# A nanobody against a plant NAD(P)-binding domain

Target, an NAD(P)-binding domain-containing protein from Mesangiospermae (possibly a single domain of it): MSGKVVCVTGASGYIASWLVKLLLQKGYAVKGSVRDPEEPKKTEHLRQLEGANERLHLLKGNLLEGFI

Starting nanobody (VHH): QVQLQESGGGLVQAGGSLRLSCAASGRTISDYSMAWFRQTPGKEREFVAAIDWSSGAELYADSVKGRLTISRGNAKNTVSLQMNVLKPDDTAVYYCAAEREAGGRIEEYWGQGTQVTVSS

Co-folded model of the target and the binder:
Amino acid sequence: MSGKVVCVTGASGYIASWLVKLLLQKGYAVKGSVRDPEEPKKTEHLRQLEGANERLHLLKGNLLEGFI
Amino acid sequence: QVQLQESGGGLVQAGGSLRLSCAASGRTISDYSMAWFRQTPGKEREFVAAIDWSSGAELYADSVKGRLTISRGNAKNTVSLQMNVLKPDDTAVYYCAAEREAGGRIEEYWGQGTQVTVSS
Repeated sequence: MSGKVVCVTGASGYIASWLVKLLLQKGYAVKGSVRDPEEPKKTEHLRQLEGANERLHLLKGNLLEGFI
Repeated sequence: QVQLQESGGGLVQAGGSLRLSCAASGRTISDYSMAWFRQTPGKEREFVAAIDWSSGAELYADSVKGRLTISRGNAKNTVSLQMNVLKPDDTAVYYCAAEREAGGRIEEYWGQGTQVTVSS
């Protein structure tokens, strides 16, 4: 259960942000794709989520295409 | 363009059930995450449930967990919300939403909403 990784594309999107939040709450590690992981306006709401410091990894968009 | 149309809303007694459906047209929704939100007048839109397109994970707000079930019918290009053991607090307009990332942009589409009214 814990230690499983879920990929969420377009993680800064409205629906995707809810998915990231709830997956972190369930103990998953999350790899989220965003256009620019260094753009605070699009990512700060994700990085502030409970569990994000330990289990959220934001990646530039195309880096998730080969995931799984 | 994706167009979303909700159906299945109505008046129901507390403890009853409803099944909402969201039909998508314009494009297939197999690579979109799908969600249901609800809103009552004067309050912010509340997350209800979602399915992540890539993992298939189904996620629910705590207030509806165990009572509502989201499901996806990709062959029919639909998403549904089965609503059981309804409470007056579930009264709201329910919105279907679809979202994906394409070319670095977030594409986000919303239906017009369907009213669910739960009488005590």

The site comprised a target strand (V6–V8), a glycine-rich loop (T9–G13) and the following helix (Y14–K26), with Y28, S33, R35 and I68 nearby. Numbering is sequential along each chain and follows no antibody scheme. All structures and outcomes here were predicted, not measured, and real binding may differ.

Every change was in the binder. Each mutant was built on and compared with the baseline, the best design up to that point, and its changes were kept only if it became the new baseline.

## CDR2 and CDR3 along the strand and loop

The first mutant was W53→L/A57→W, both in CDR2. W53 had hydrogen-bonded to target T9, while A57 had no lasting contact. In terms of predicted binding, the pair was a step backward from the baseline. L53 held nothing steadily, W57 only grazed target V6, and binder D52 lost target L19. Leucine has no counterpart to the indole NH, which may explain part of the loss.

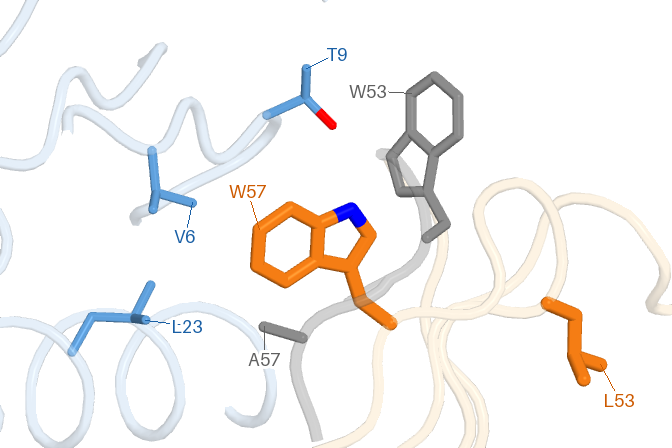
W53→L/A57→W near target V6, T9 and L23, with old side chains gray, new ones orange and target residues blue. In every panel, a dashed line is a polar contact in that particular model; a bond that most other predictions lack is treated as absent in the text.

D52→N/E101→F replaced a CDR2 aspartate lying against target L19 and a CDR3 glutamate against target G10. Relative to the baseline, it made a poorer predicted binder. F101 spread over target T9, G10, V34 and G61, but N52 had no stable partner and the bond from binder W53 to T9 disappeared. The ring's wider footprint apparently did not make up for what CDR2 gave up.

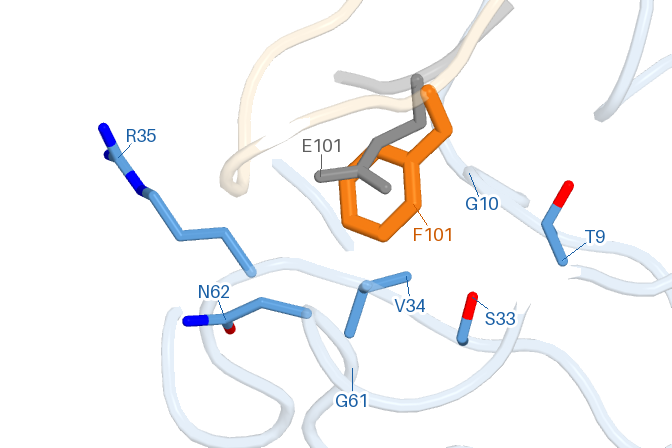
E101→F among target T9, G10, V34 and G61.

D52→M/E101→D altered the same two residues, the neighbors of target L19 and G10. The predicted call was better, and this became the baseline. M52 reached target V6 and V8 as well as L19, and D101 hydrogen-bonded to the G10 backbone, although binder L59 and E99 stopped resting against target K26 and Y14, respectively. Methionine plausibly suited this hydrophobic patch better than a carboxylate, but neither change was tested alone.

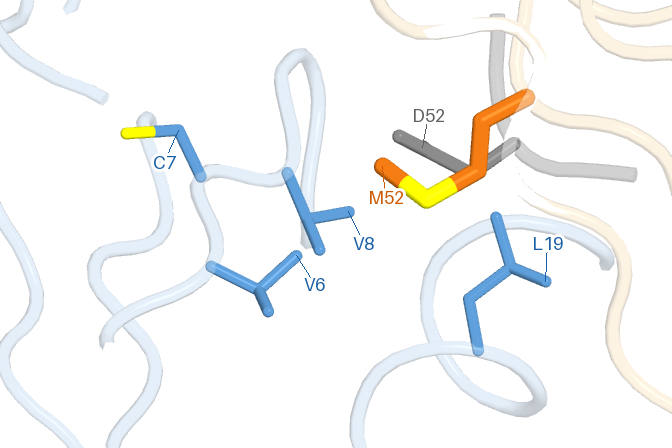
D52→M beside target V6, C7, V8 and L19.

W53→F/A97→V changed the hydrogen-bond partner of target T9 and a CDR3 alanine touching target I15. For modelled binding, it was a setback. F53 made no persistent contact, and V97 still met I15. Binder E108 gained target Y14, but M52 lost target V6 and L59 lost target L23. An aromatic ring alone may not replace W53, though the valine could share the blame.

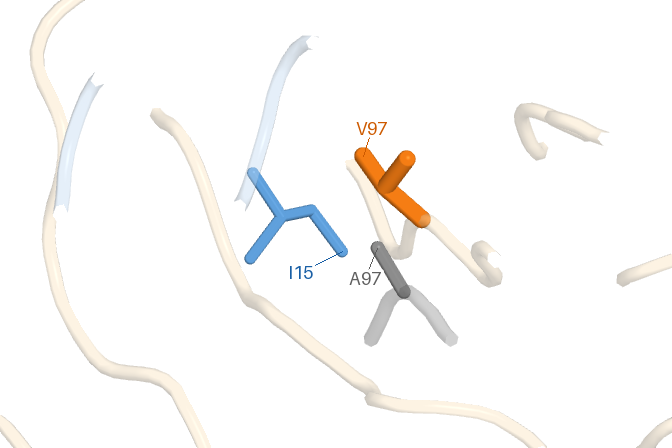
A97→V next to target I15.

## The glycine-rich loop and its flanks

G104→F/I106→F put two rings into CDR3, where G104 had brushed target R35 and I106 had covered target G10 and G13. Against the baseline, it made a far poorer binder in the prediction. F104 remained marginal at R35 and F106 added target S12, while binder M52 lost target V6 and W53 lost its bond to target T9. The added bulk may have shifted the nanobody enough to disturb CDR2.

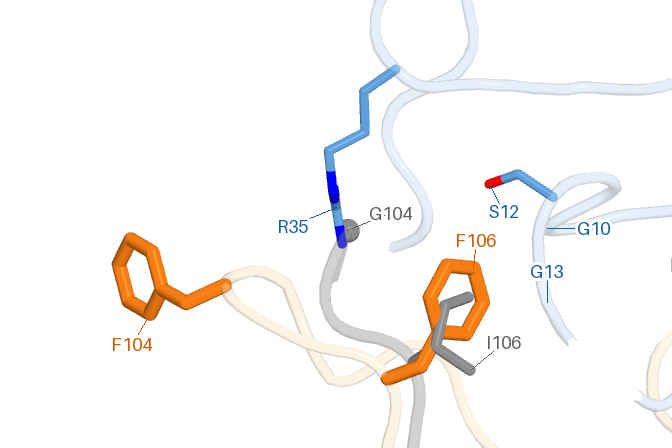
G104→F/I106→F with target G10, S12, G13 and R35.

In M52→L/A98→I, the methionine had spanned target V6, V8 and L19, and the CDR3 alanine had skimmed target I15. The computed call was worse. L52 kept only L19, and I98 gained no real hold on I15. Leucine is hydrophobic too, but shorter and branched, so it probably could not reach the strand. Any cost of I98 could not be separated out.

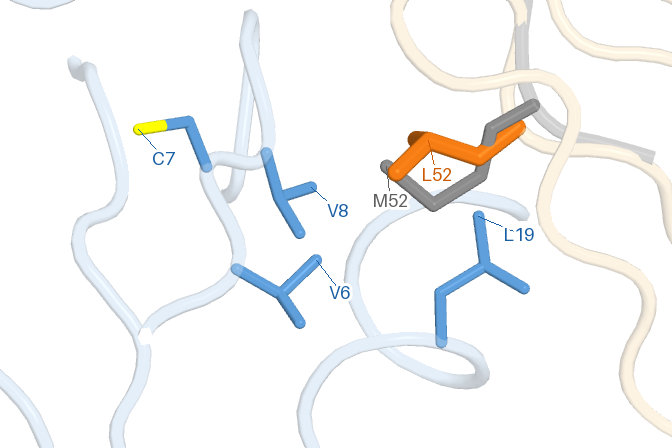
M52→L with target V6, C7, V8 and L19.

I106→L moved a single methyl branch in the residue covering target G10 and G13. In expected binding, it was a step down from the baseline. L106 retained only G13. Elsewhere, binder D62 formed a salt bridge with target K26, and L59 lost target L22. Glycines expose their backbone to close packing, and isoleucine's shape seemed to fit this stretch better.

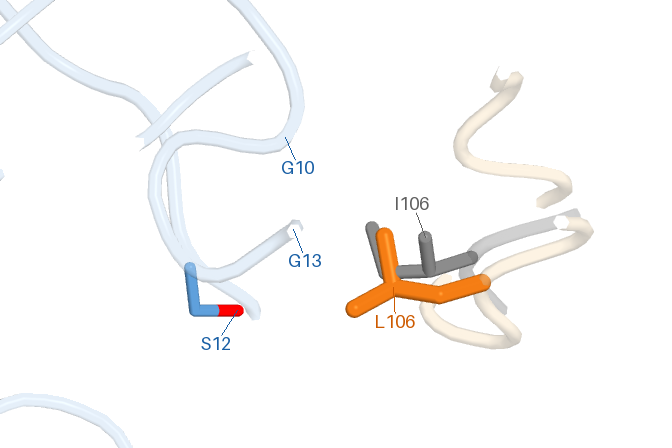
I106→L over target G10, S12 and G13.

M52→D/E99→L changed the methionine on target V6, V8 and L19 together with a CDR3 glutamate. E99 had touched target G13 and I15 and hydrogen-bonded to the backbone of Y14, I15 and A16. The result was a far poorer predicted binder than the baseline. It could not be placed reliably, so its contacts were unknown. Backbone NH groups at the start of a helix lack partners within it, and E99 probably capped them as leucine cannot. Reverting position 52 may have added to the damage.

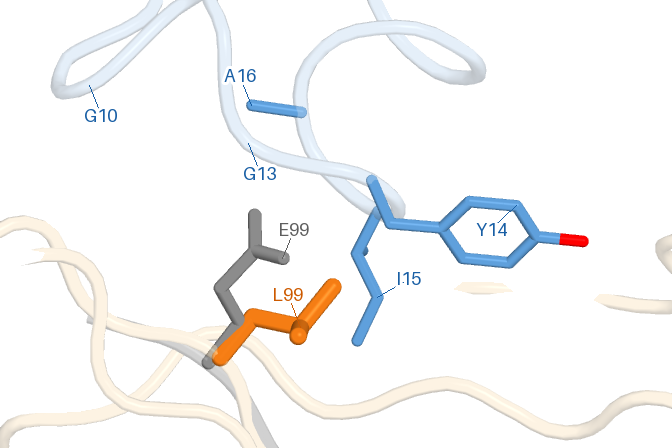
E99→L, laid onto the earlier design's pose, with target G10 and G13–A16.

W53→F/I106→T replaced the tryptophan bonded to target T9 and the isoleucine over target G10 and G13. The predicted call was worse. F53 and T106 made only glancing contact with T9 and G13, respectively, and binder D101 lost its bond to the G10 backbone. Both smaller side chains likely left the loop less well held.

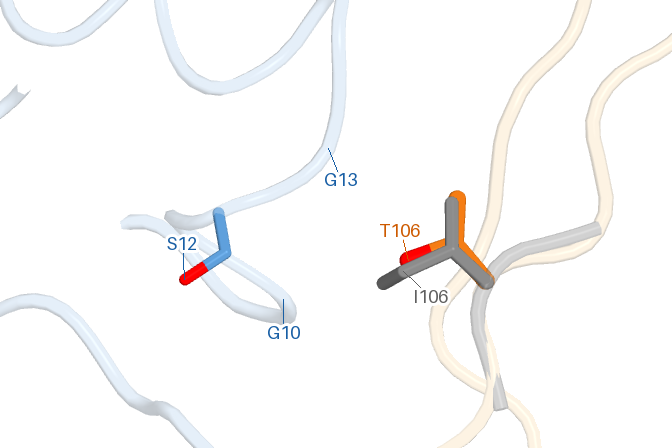
I106→T facing target G10, S12 and G13.

## The helix and its borders

E108→D shortened a CDR3 residue that had only just reached target Y14. In terms of computed binding, this was a step backward. D108 had no sustained contact with the target. So small a difference in contacts did not explain the result.

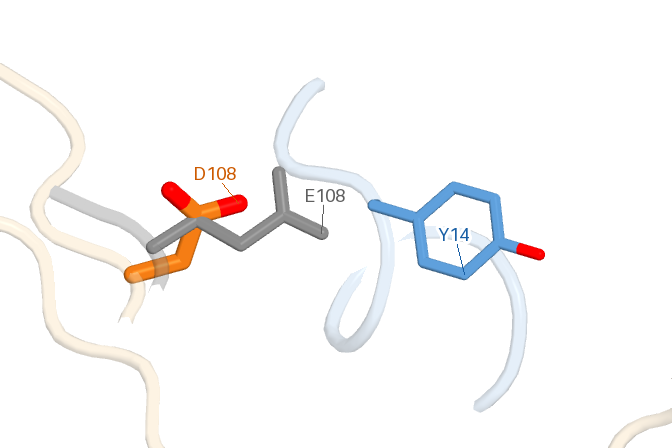
E108→D near target Y14.

A57→M lengthened a CDR2 residue that had no regular partner on the target. Relative to the baseline, it made a better predicted binder and was carried forward. M57 lay against target V6 and Y28, while binder L59 exchanged target L22 for K26. A flexible hydrophobic chain apparently extended the patch held by M52. The earlier tryptophan here had hardly engaged V6, perhaps because it was rigid, although that mutant also lacked W53.

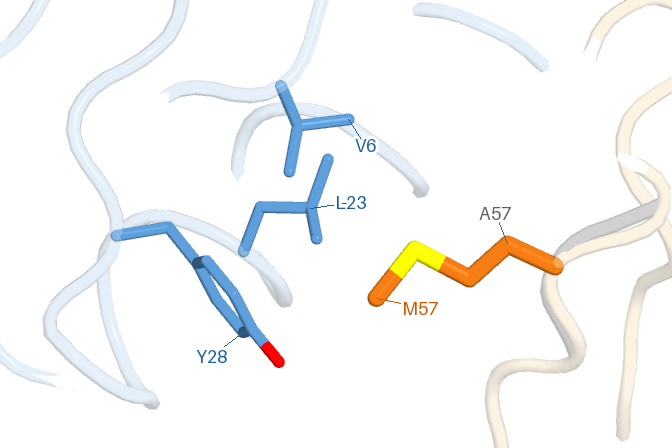
A57→M with target V6, L23 and Y28.

E99→M changed only the glutamate bonded to the backbone of target Y14, I15 and A16. The modelled call was far worse. M99 touched I15 and A16 without those bonds, and binder A35 lost I15. New contacts from binder F47 to target L19 and D101 to target T9 did not compensate, nor did a bond from E108 to the Y14 backbone. Since methionine is similar in length, the carboxylate was most likely what mattered.

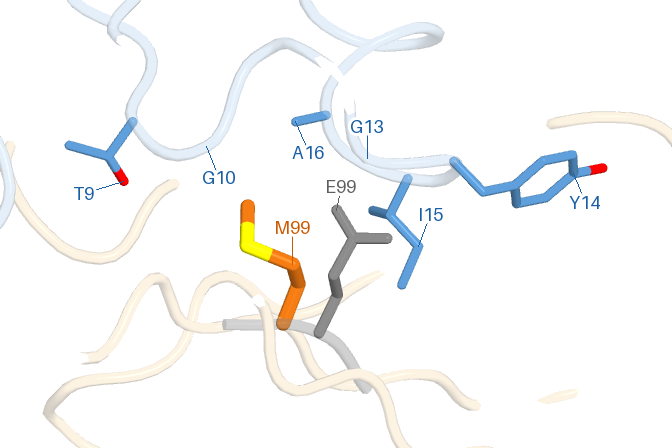
E99→M beside target T9, G10 and G13–A16.

E99→L/D101→Y removed two CDR3 acids, one at the start of the target helix and one against target G10. Predicted binding took a large step backward from the baseline. No dependable arrangement of the complex emerged. Loss of the helix cap could have been sufficient, which left the tyrosine's effect unknown.

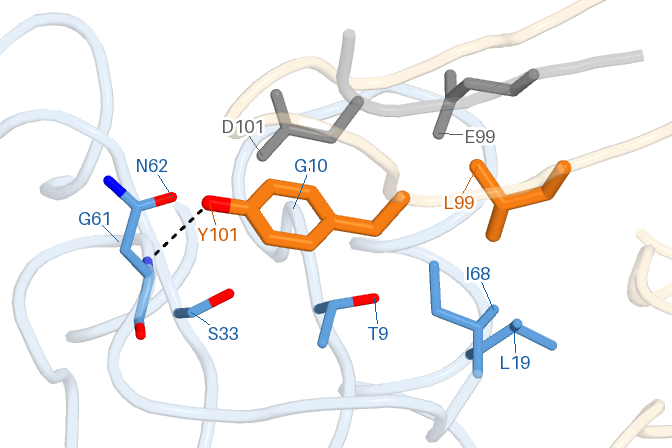
E99→L/D101→Y with target T9, G10, L19, S33 and I68.

L59→Q/E99→L paired the same change at the helix start with one in CDR2, where L59 had lain along target L19, L23 and K26. Compared with the baseline, the nanobody was expected to bind far more poorly. Its position on the target was again uncertain. A polar amide may suit those leucines badly, but every mutant lacking E99 fared similarly, pointing to the glutamate as the common cause.

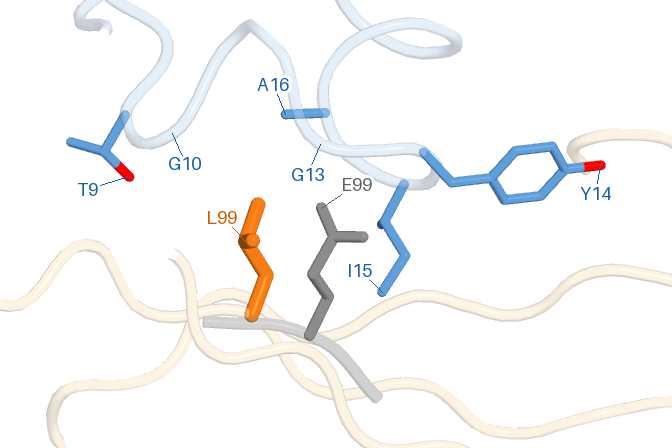
E99→L near target T9, G10 and G13–A16.

## Around target I15 and L19

A97→I enlarged an alanine that, in this baseline, lightly touched target I15. The computed call was worse. I97 pressed against I15, and binder E99 and E108 both gained contact with target Y14. These gains did not account for the outcome. Crowding was one possibility, consistent with the earlier mutant carrying valine here.

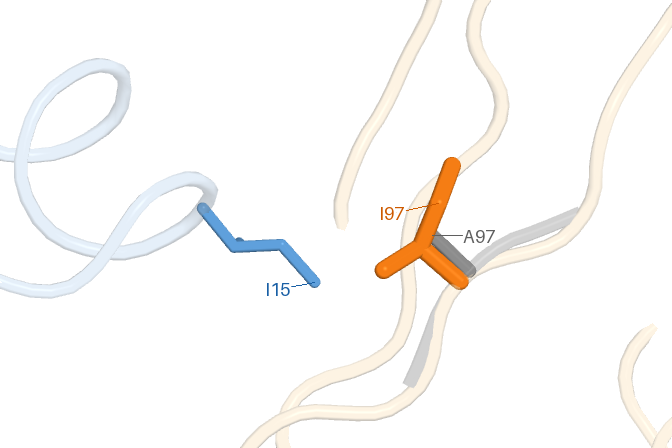
A97→I beside target I15.

A35→F introduced a ring in CDR1, where the alanine's methyl had sat directly against target I15. For predicted binding, it was a large setback from the baseline. The complex could not be modelled with confidence. There was probably no room for phenylalanine where the helix approached the nanobody so closely.

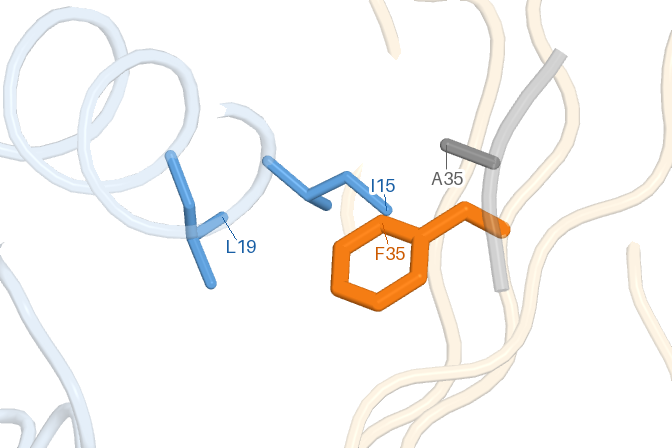
A35→F with target I15 and L19.

S33→L replaced a serine in the binder's CDR1 that had grazed target I15. Relative to the baseline, it made a poorer modelled binder. L33 met target I15, A16 and L19, but binder A35 lost I15, M52 lost target V8, and W53 lost its bond to target T9. The leucine seemed to act as a wedge, making its own contacts at its neighbors' expense.

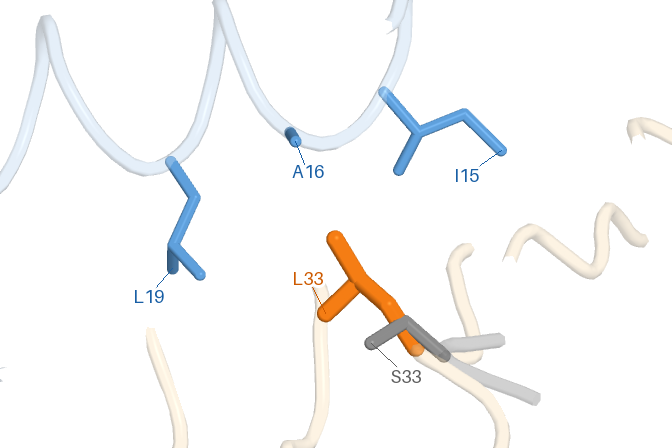
S33→L facing target I15, A16 and L19.

S33→D/S54→N changed that serine near target I15 and a CDR2 serine in faint contact with target C7. The predicted call was better, and both changes were kept. D33 rested against target L19, and N54 hydrogen-bonded to the C7 backbone, with no contacts lost elsewhere. Asparagine's longer reach plausibly let it engage the strand's main chain, but the gain could be credited only to the pair.

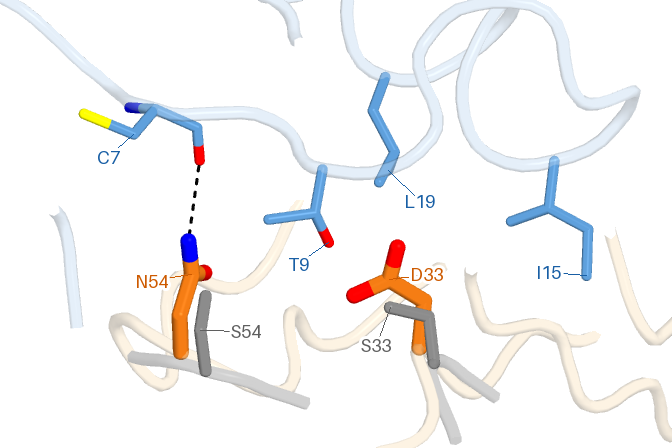
S33→D/S54→N with target C7, T9, I15 and L19.

## The interface as a whole

The best design carried S33→D/D52→M/S54→N/A57→M/E101→D. It was predicted to bind far better than the starting nanobody, and its interface was modelled with confidence.

Its sequence: QVQLQESGGGLVQAGGSLRLSCAASGRTISDYDMAWFRQTPGKEREFVAAIMWNSGMELYADSVKGRLTISRGNAKNTVSLQMNVLKPDDTAVYYCAAERDAGGRIEEYWGQGTQVTVSS

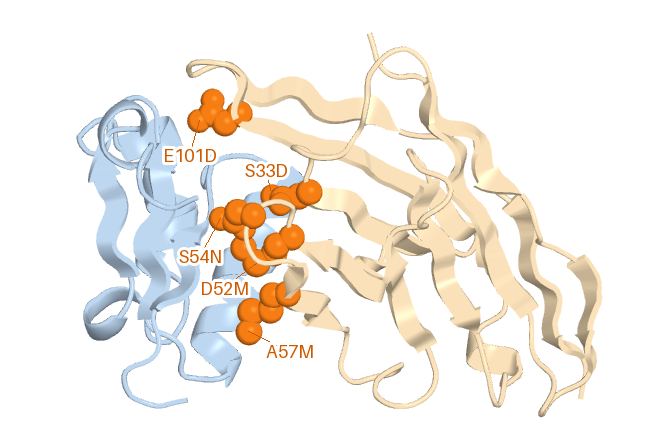
The whole final complex, with the target pale blue, the binder pale orange and side chains that differ from the start as orange spheres.

The predictions favored polar groups that met the target's backbone. The clearest was binder E99 at the start of the helix. N54 bonded to the strand, while W53 bonded to target T9 and also touched I68. D33, N54 and D101 all belonged to favorable mutants, but each arrived with a second change.

They also favored long, flexible hydrophobic side chains at binder positions 52 and 57, covering target V6, V8, L19 and Y28, along with isoleucine at 106 over the glycines and glutamate over aspartate at 108. Binder L59 and the framework aromatics F37, F47 and W110 lined the target helix, although L59 was never changed alone and those aromatics were not varied.

The changes to avoid, on these predictions, were hydrophobic replacements for E99, swaps of W53 or I106, and bulky hydrophobic residues at binder positions 33, 35 and 97. Around target I15, the modelled interface did best with small side chains, above all the alanine at binder position 35.